User: Here is the target, a DUF1127 domain-containing protein from Lentibacter: MVNTMNYVVSTTSGALNDAIAELVGKAVSLVSNAAEAFALKREYRKTVSELSSLSGRELADLGLNRSSIHAAAFEAVYG

And here is the starting antibody Fv: VH: QVQLVQSGAEVKKPGASVKVSCKAFGYTFTDYAMHWVRQAPGQGLEWVGWIYDVDDLYNYAQKFQGRVTMTRDTSISTAYMELSRLRSDDTAVYYCAREYNGADLFDIWGQGTMVTVSS VL: DIQMTQSPSSVSASVGDRVTIACRASESIGNYLNWYQQRPGKAPQLLIYAASTLQSGVPSRFSGSGSGTDFTLTINSLQPEDFATYYCQQNGRSPLTFGGGTKLEIK

Backbone model:
Amino acid sequence: MVNTMNYVVSTTSGALNDAIAELVGKAVSLVSNAAEAFALKREYRKTVSELSSLSGRELADLGLNRSSIHAAAFEAVYG
Amino acid sequence: QVQLVQSGAEVKKPGASVKVSCKAFGYTFTDYAMHWVRQAPGQGLEWVGWIYDVDDLYNYAQKFQGRVTMTRDTSISTAYMELSRLRSDDTAVYYCAREYNGADLFDIWGQGTMVTVSS
Amino acid sequence: DIQMTQSPSSVSASVGDRVTIACRASESIGNYLNWYQQRPGKAPQLLIYAASTLQSGVPSRFSGSGSGTDFTLTINSLQPEDFATYYCQQNGRSPLTFGGGTKLEIK
């Protein structure tokens, strides 16, 4: 007599492990995406701060003015 | 007529905070950075920093980092400078000044606000 | 930071005199040098920008010269309203810095 209980238990254990692995992968990706977004936003704010520390003349040497600081920082970080 | 009108004189104790206002008239407030410059009695001029745009672009002189906060309310064309943890050597007249042409030079000044810090 | 040195710190002069005020930068600032006049009890007023360009409404008896590190404000034929304190200010590099001022007094 073939023991179908062992087959069902083995199949159920494999499917449960696959479902757990998929859930863990989605959680890791979600955390990684959030960490990347946070790092990019921090880099953006740092770039804005650095450009804001320049004089009007120093900004002009870069082809910028105060009204273009946000756009320049966005392009540099997210570009 | 283009002008800047500042809030009245303040007397504060050491350790307190002060918030000075500067209301702009006669020009498009959001087109220009607003600078703050102070002058201790009988002394010269000292640059404090600037603020620009609704997203609070700003830069402060290193001496004031951590103690000064510049803000503005564009709906009433008003800039603010708040200085915290006041000491006696913060006693000065505080001016707001409009930056002209993005060039860090000041064509319009407020009348000044005397802040006196004493025990 | 760029240090701005003015000399003299004060000067006494008579109406009709010619006065020259010096300003020196600790590093080259090209022509990024401005002059302000501050009358007693008043806010500063812009006189000259870009070392030598008179602000609108400033009398022609005021002139500025220099570039690099050495700058001069000259007032020809002093008038009673010219007795004030004069400040140079560099706008070539942040942080913005002012000279210590030159007080022009009536003799």

How does it sit on the target?

Model: All structures and outcomes here are computed, not measured. H: and L: mark the binder's heavy and light chains, each numbered sequentially; unprefixed residues are the target's.

The site is mostly helical. H:Glu99 and H:Asp104 in CDR-H3 form salt bridges with Arg66, which also lies against H:Trp50 and H:Tyr52. CDR-H2 covers Ser52, Ile69 and His70, while the light chain meets Ser53, Ser55, Arg57 and Glu58.

User: The first candidate is H:L57N/L:Y32Q/L:G92R. H:Leu57 rests on Ile69 and His70, L:Tyr32 on Arg57, and the L:Gly92 backbone hydrogen-bonds to Ser55 and Arg57. Where does it land relative to the start?

Model: Far below it in the predictions, so the start remains the incumbent. No reliable pose emerges. Lost packing, or a positive charge near Arg57, could be responsible.

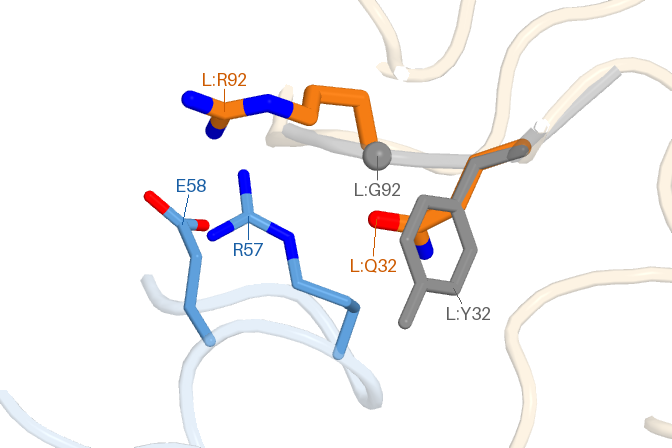
L:G92R/L:Y32Q is overlaid on the earlier pose near Arg57 and Glu58, with old side chains gray, new ones orange and target residues blue. Each close-up shows one of several predicted models, with close polar atoms joined by dashes; the text counts only contacts that most of the models share.

User: What verdict would you give H:D55Q/H:L57Y/H:G102T? H:Asp55 contacts His70, H:Leu57 contacts Ile69 and His70, and H:Gly102 grazes Gly56.

Model: Unfavourable; predicted binding falls sharply, and the binder cannot be placed confidently. Tyrosine may be too bulky beside Ile69, though any of these replacements could contribute.

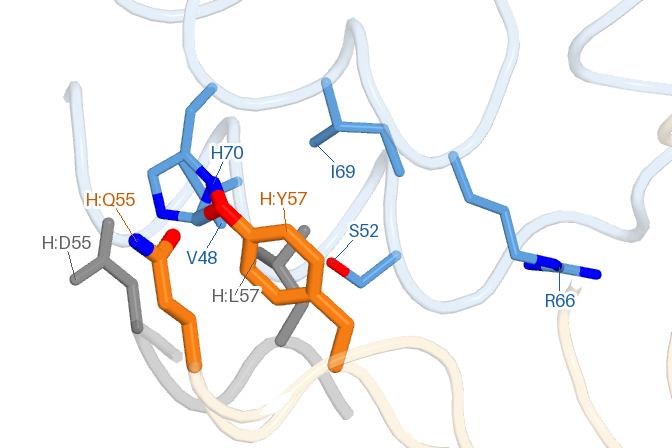
H:L57Y/H:D55Q is shown with Val48, Ser52, Arg66, Ile69 and His70.

User: Would H:D56G/H:L57I/L:G92Y hurt binding? H:Asp56 has no steady contact, H:Leu57 covers Ile69 and His70, and L:Gly92 bonds to Ser55 and Arg57.

Model: No, it's actually predicted to help, and it becomes the incumbent. The H:Gly56 backbone hydrogen-bonds to Ser52, and H:Ile57 keeps leucine's partners. L:Tyr92 retains the backbone bonds and adds packing against Arg57. Glycine's flexibility and an aromatic ring against arginine may outweigh what fades: H:Asn59 and L:Ser94 loosen from Ser53, and L:Arg93 from Glu58. No single replacement can take the credit.

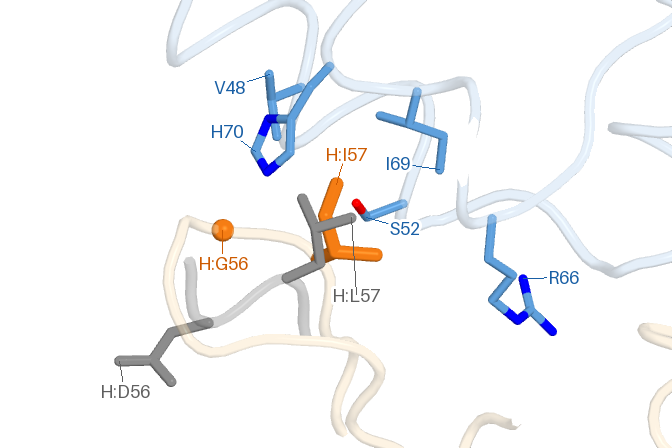
H:L57I/H:D56G is shown with Val48, Ser52, Arg66, Ile69 and His70.

User: H:Ala33 grazes Arg66, H:Ile57 sits on Ile69 and His70, and H:Asp104 engages Arg66 and the Gly56 backbone. Where does H:A33E/H:I57T/H:D104L land against the new incumbent?

Model: Far below it, as modelled, with no dependable pose. Leucine cannot form a salt bridge and threonine offers less hydrophobic surface, which plausibly weakens both anchors.

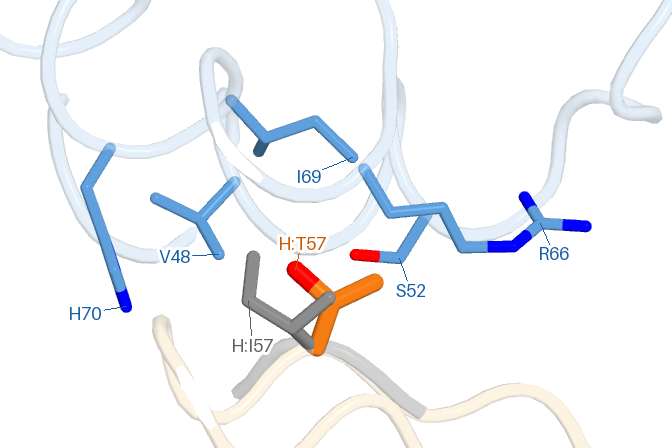
H:I57T is overlaid on the earlier pose near Val48, Ser52, Arg66, Ile69 and His70.

User: What is your verdict on H:N59D? This CDR-H2 asparagine lies against Ser52.

Model: Unfavourable; predicted binding drops steeply, and the pose becomes uncertain. Aspartate is nearly the same size, so the likely problem is its charge or the missing amide donor.

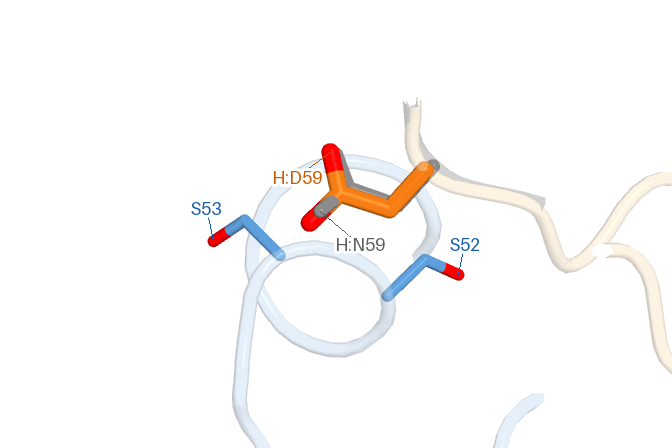
H:N59D is overlaid on the earlier pose beside Ser52 and Ser53.

User: Would H:D104P/L:Y92R/L:S94G hurt? H:Asp104 holds Gly56 and Arg66, L:Tyr92 holds Ser55 and Arg57, and L:Ser94 brushes Ser53, Ser55 and Glu58.

Model: Yes, it's predicted to hurt badly, leaving no trustworthy pose. Proline removes a charge partner for Arg66, and the new arginine may repel Arg57.

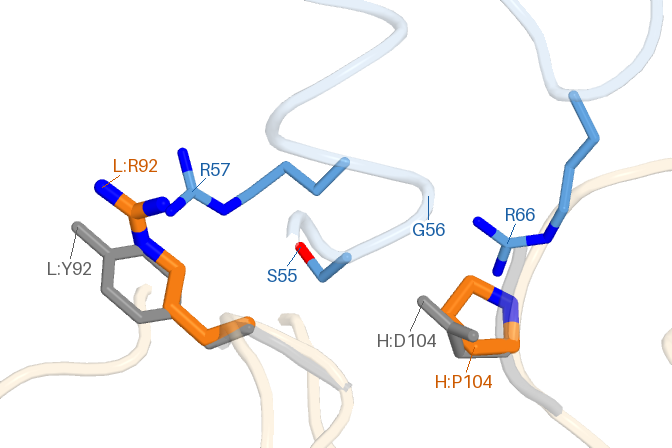
H:D104P/L:Y92R is overlaid on the earlier pose near Ser55, Gly56, Arg57 and Arg66.

User: Where does H:M34T/H:V54P/H:G102N land? H:Met34 and H:Val54 lack steady contacts, and H:Gly102 just reaches Gly56.

Model: On par in the predictions, so the incumbent stays. H:Asn102 meets Asn65 without evident net benefit, and the other positions remain off the target.

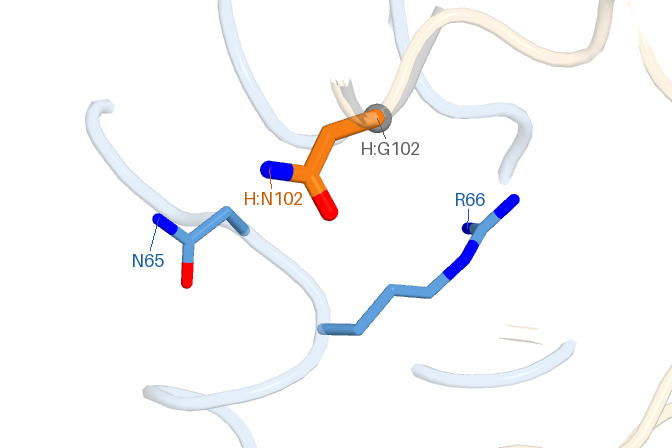
H:G102N is shown with Asn65 and Arg66.

User: What verdict does H:N59S/L:N91L/L:Y92T get? H:Asn59 contacts Ser52, while L:Asn91 skims Ser55 and Arg57, the partners of L:Tyr92.

Model: Unfavourable; computed binding is much weaker, with no convincing pose. Losing the amide at Ser52 or the ring at Arg57 could explain it, as could crowding from leucine.

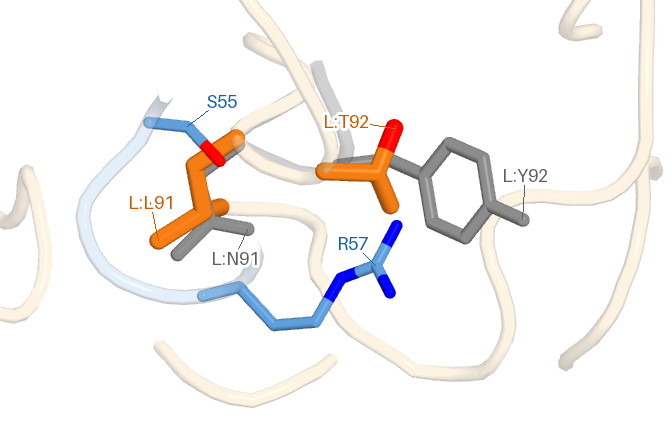
L:Y92T/L:N91L is shown with Ser55 and Arg57.

User: Would H:G56Y/H:I57L/L:Y32F weaken the grip? H:Gly56 bonds to Ser52, H:Ile57 covers Ile69 and His70, and L:Tyr32 leans on Arg57.

Model: Yes, it's predicted to weaken it greatly. Yet those contacts survive, H:Tyr56 adds packing on Arg45 and Val48 and a hydrogen bond to Arg45, H:Leu57 reaches Val48, and H:Asn59 regains Ser53. H:Asp53 loses a hydrogen bond to His70, so CDR-H2 may be shifting unfavourably. Extra contacts need not mean a better fit.

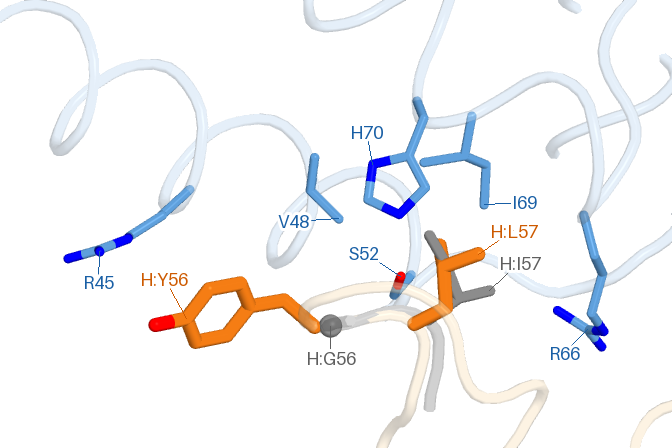
H:I57L/H:G56Y is shown with Arg45, Val48, Ser52, Arg66, Ile69 and His70.

User: H:Tyr58, in CDR-H2, only grazes Ser52. Where does H:Y58Q land?

Model: Far below the incumbent, by prediction. Glutamine grazes Ser52 too, and H:Asn59 picks up Ser53, so the contacts don't explain it. Perhaps the ring supports the loop's shape.

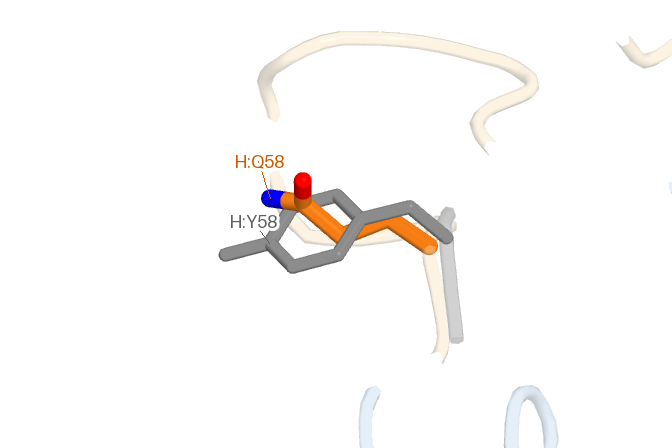
H:Y58Q is shown with no target residue close enough to draw.

User: And the verdict on L:R93T? This CDR-L3 arginine lightly touches Ser55 and Glu58.

Model: Unfavourable; expected binding goes down, although L:Thr93 hydrogen-bonds to Glu58. Arginine's longer-range attraction to that glutamate may be worth more.

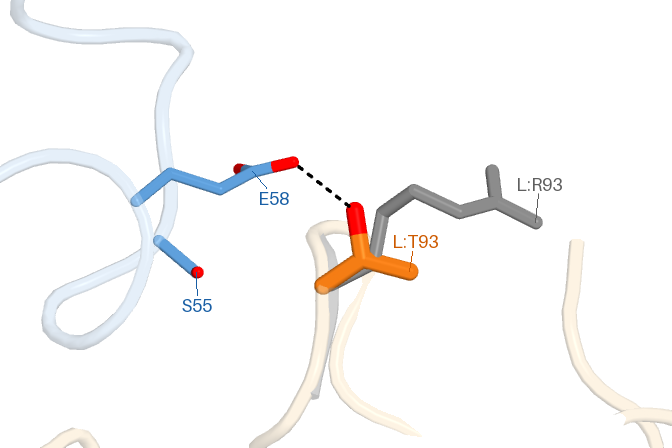
L:R93T is shown with Ser55 and Glu58.

User: Would H:D55E hurt? In the incumbent, H:Asp55 only brushes Val48 and His70.

Model: No, the prediction is no real effect, and aspartate stays. Glutamate keeps the charge and the same faint contacts, suggesting room for its extra length.

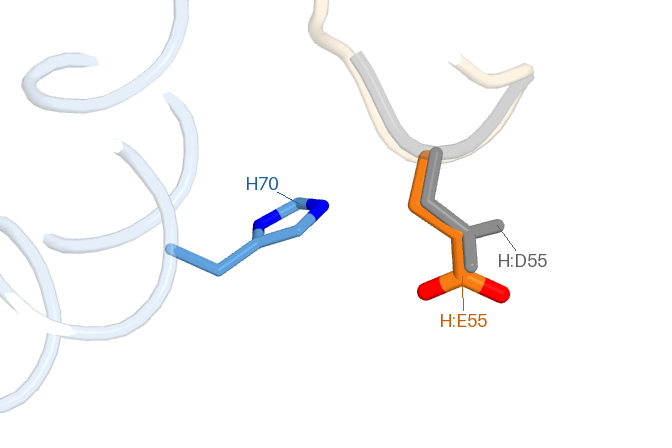
H:D55E is shown with His70.

User: H:Glu99 forms a salt bridge with Arg66. Where does H:E99D land?

Model: Above the incumbent in the predictions, so it is carried forward. H:Asp99 keeps the bridge, and H:Asp55 settles against His70. The shorter acid may hold Arg66 at a distance that better suits the neighbouring contacts.

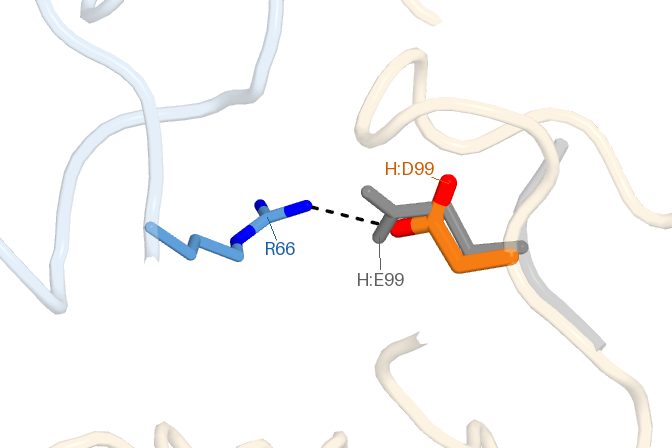
H:E99D is shown with Arg66.

User: What verdict would you give H:G102D? This CDR-H3 glycine skims Gly56 and Arg66.

Model: Neutral; modelled binding is flat, and glycine stays. H:Asp102 lies against Asn65 and Arg66 and hydrogen-bonds to the Arg66 backbone. The cost of stripping water from a polar group may cancel the gain, which would also fit the earlier asparagine.

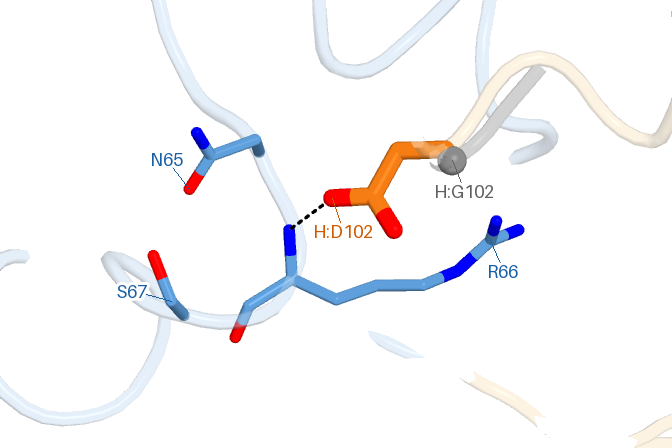
H:G102D is shown with Asn65, Arg66 and Ser67.

User: Would H:W50S hurt? This CDR-H2 tryptophan presses against Ser52 and Arg66.

Model: Yes, it's predicted to hurt. Serine makes no steady contact. H:Tyr52 trades its packing on Ser67 for a hydrogen bond to Arg66, and H:Val54 reaches both residues, but H:Asp53 and H:Asp55 lose their hold on His70. The large ring probably provides a platform that this rearrangement cannot replace.

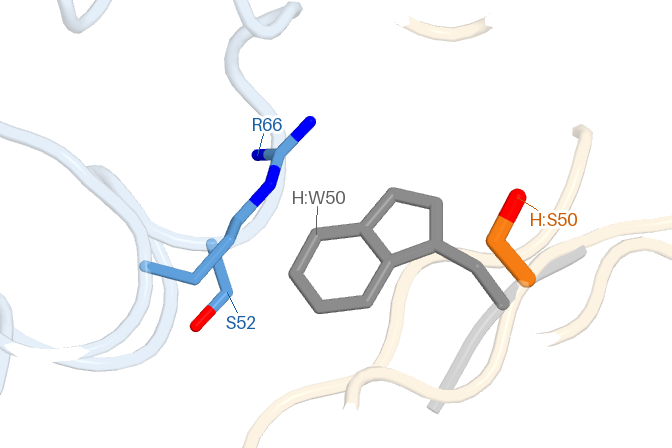
H:W50S is shown with Ser52 and Arg66.

User: Where does H:V54D/H:L105T/L:N91A land? H:Val54 and H:Leu105 have no lasting contact, and L:Asn91 skims Ser55 and Arg57.

Model: Above the incumbent, as computed, and this candidate takes its place. Contacts at these positions are unchanged and don't explain the gain. Loop shape, or added negative charge near an arginine-rich site, might contribute.

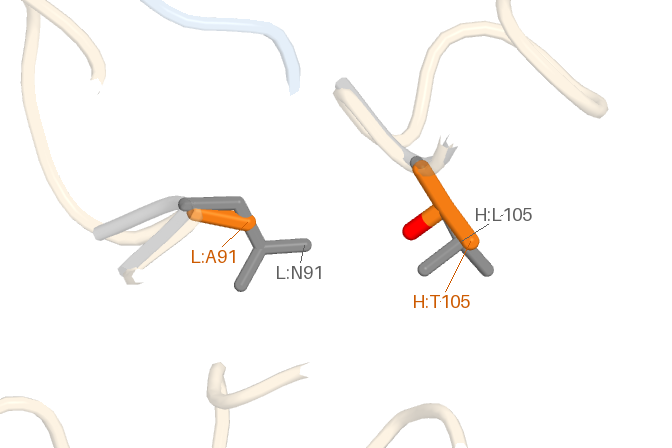
L:N91A/H:L105T is shown with no target residue close enough to draw.

User: What is the verdict on H:I57Y, where isoleucine rests on Ile69 and His70?

Model: Unfavourable; predicted binding falls a long way, and no reliable pose is found. The spot seems too tight for a ring, consistent with the earlier candidate carrying tyrosine here.

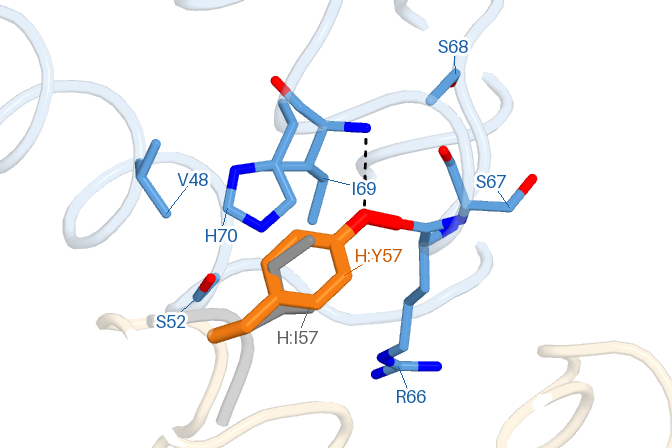
H:I57Y is shown with nearby target residues including Val48, Ser52, Arg66, Ile69 and His70.

User: Which design comes out best overall?

Model: The one carrying H:V54D/H:D56G/H:L57I/H:E99D/H:L105T/L:N91A/L:G92Y, predicted to be far better than the start. Its interface is confidently modelled and includes a salt bridge and a backbone hydrogen bond from H:Asp55 to Arg45.

Its sequence is: VH: QVQLVQSGAEVKKPGASVKVSCKAFGYTFTDYAMHWVRQAPGQGLEWVGWIYDDDGIYNYAQKFQGRVTMTRDTSISTAYMELSRLRSDDTAVYYCARDYNGADTFDIWGQGTMVTVSS VL: DIQMTQSPSSVSASVGDRVTIACRASESIGNYLNWYQQRPGKAPQLLIYAASTLQSGVPSRFSGSGSGTDFTLTINSLQPEDFATYYCQQAYRSPLTFGGGTKLEIK

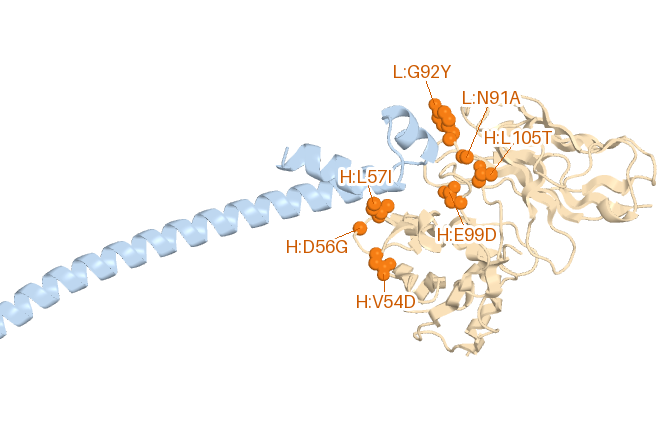
The whole final complex shows the target in pale blue, the binder in pale orange and side chains that differ from the start as orange spheres.

User: So what does this target want from a binder?

Model: The predictions favour surrounding Arg66 with short acids, H:Asp99 and H:Asp104, and aromatic rings, H:Trp50 and H:Tyr52. At Ile69 and His70 they favour an aliphatic side chain like H:Ile57, with H:Asp53 and H:Asp55 also engaging His70. Ser52 is met by the H:Gly56 backbone and neutral H:Asn59, and Arg57 by L:Tyr32 and L:Tyr92, whose backbone also holds Ser55. The evidence is most direct at heavy positions 50, 57, 59 and 99, each changed alone.

They argue against tyrosine at heavy position 57, an acid at 59 and shrinking H:Trp50. From combined replacements only, they also disfavour small polar residues at heavy position 57, removing H:Asp104, and arginine at light position 92. H:Tyr58 and L:Arg93 are worth keeping despite their faint contacts, whereas added contacts at heavy position 102 bring no clear predicted gain.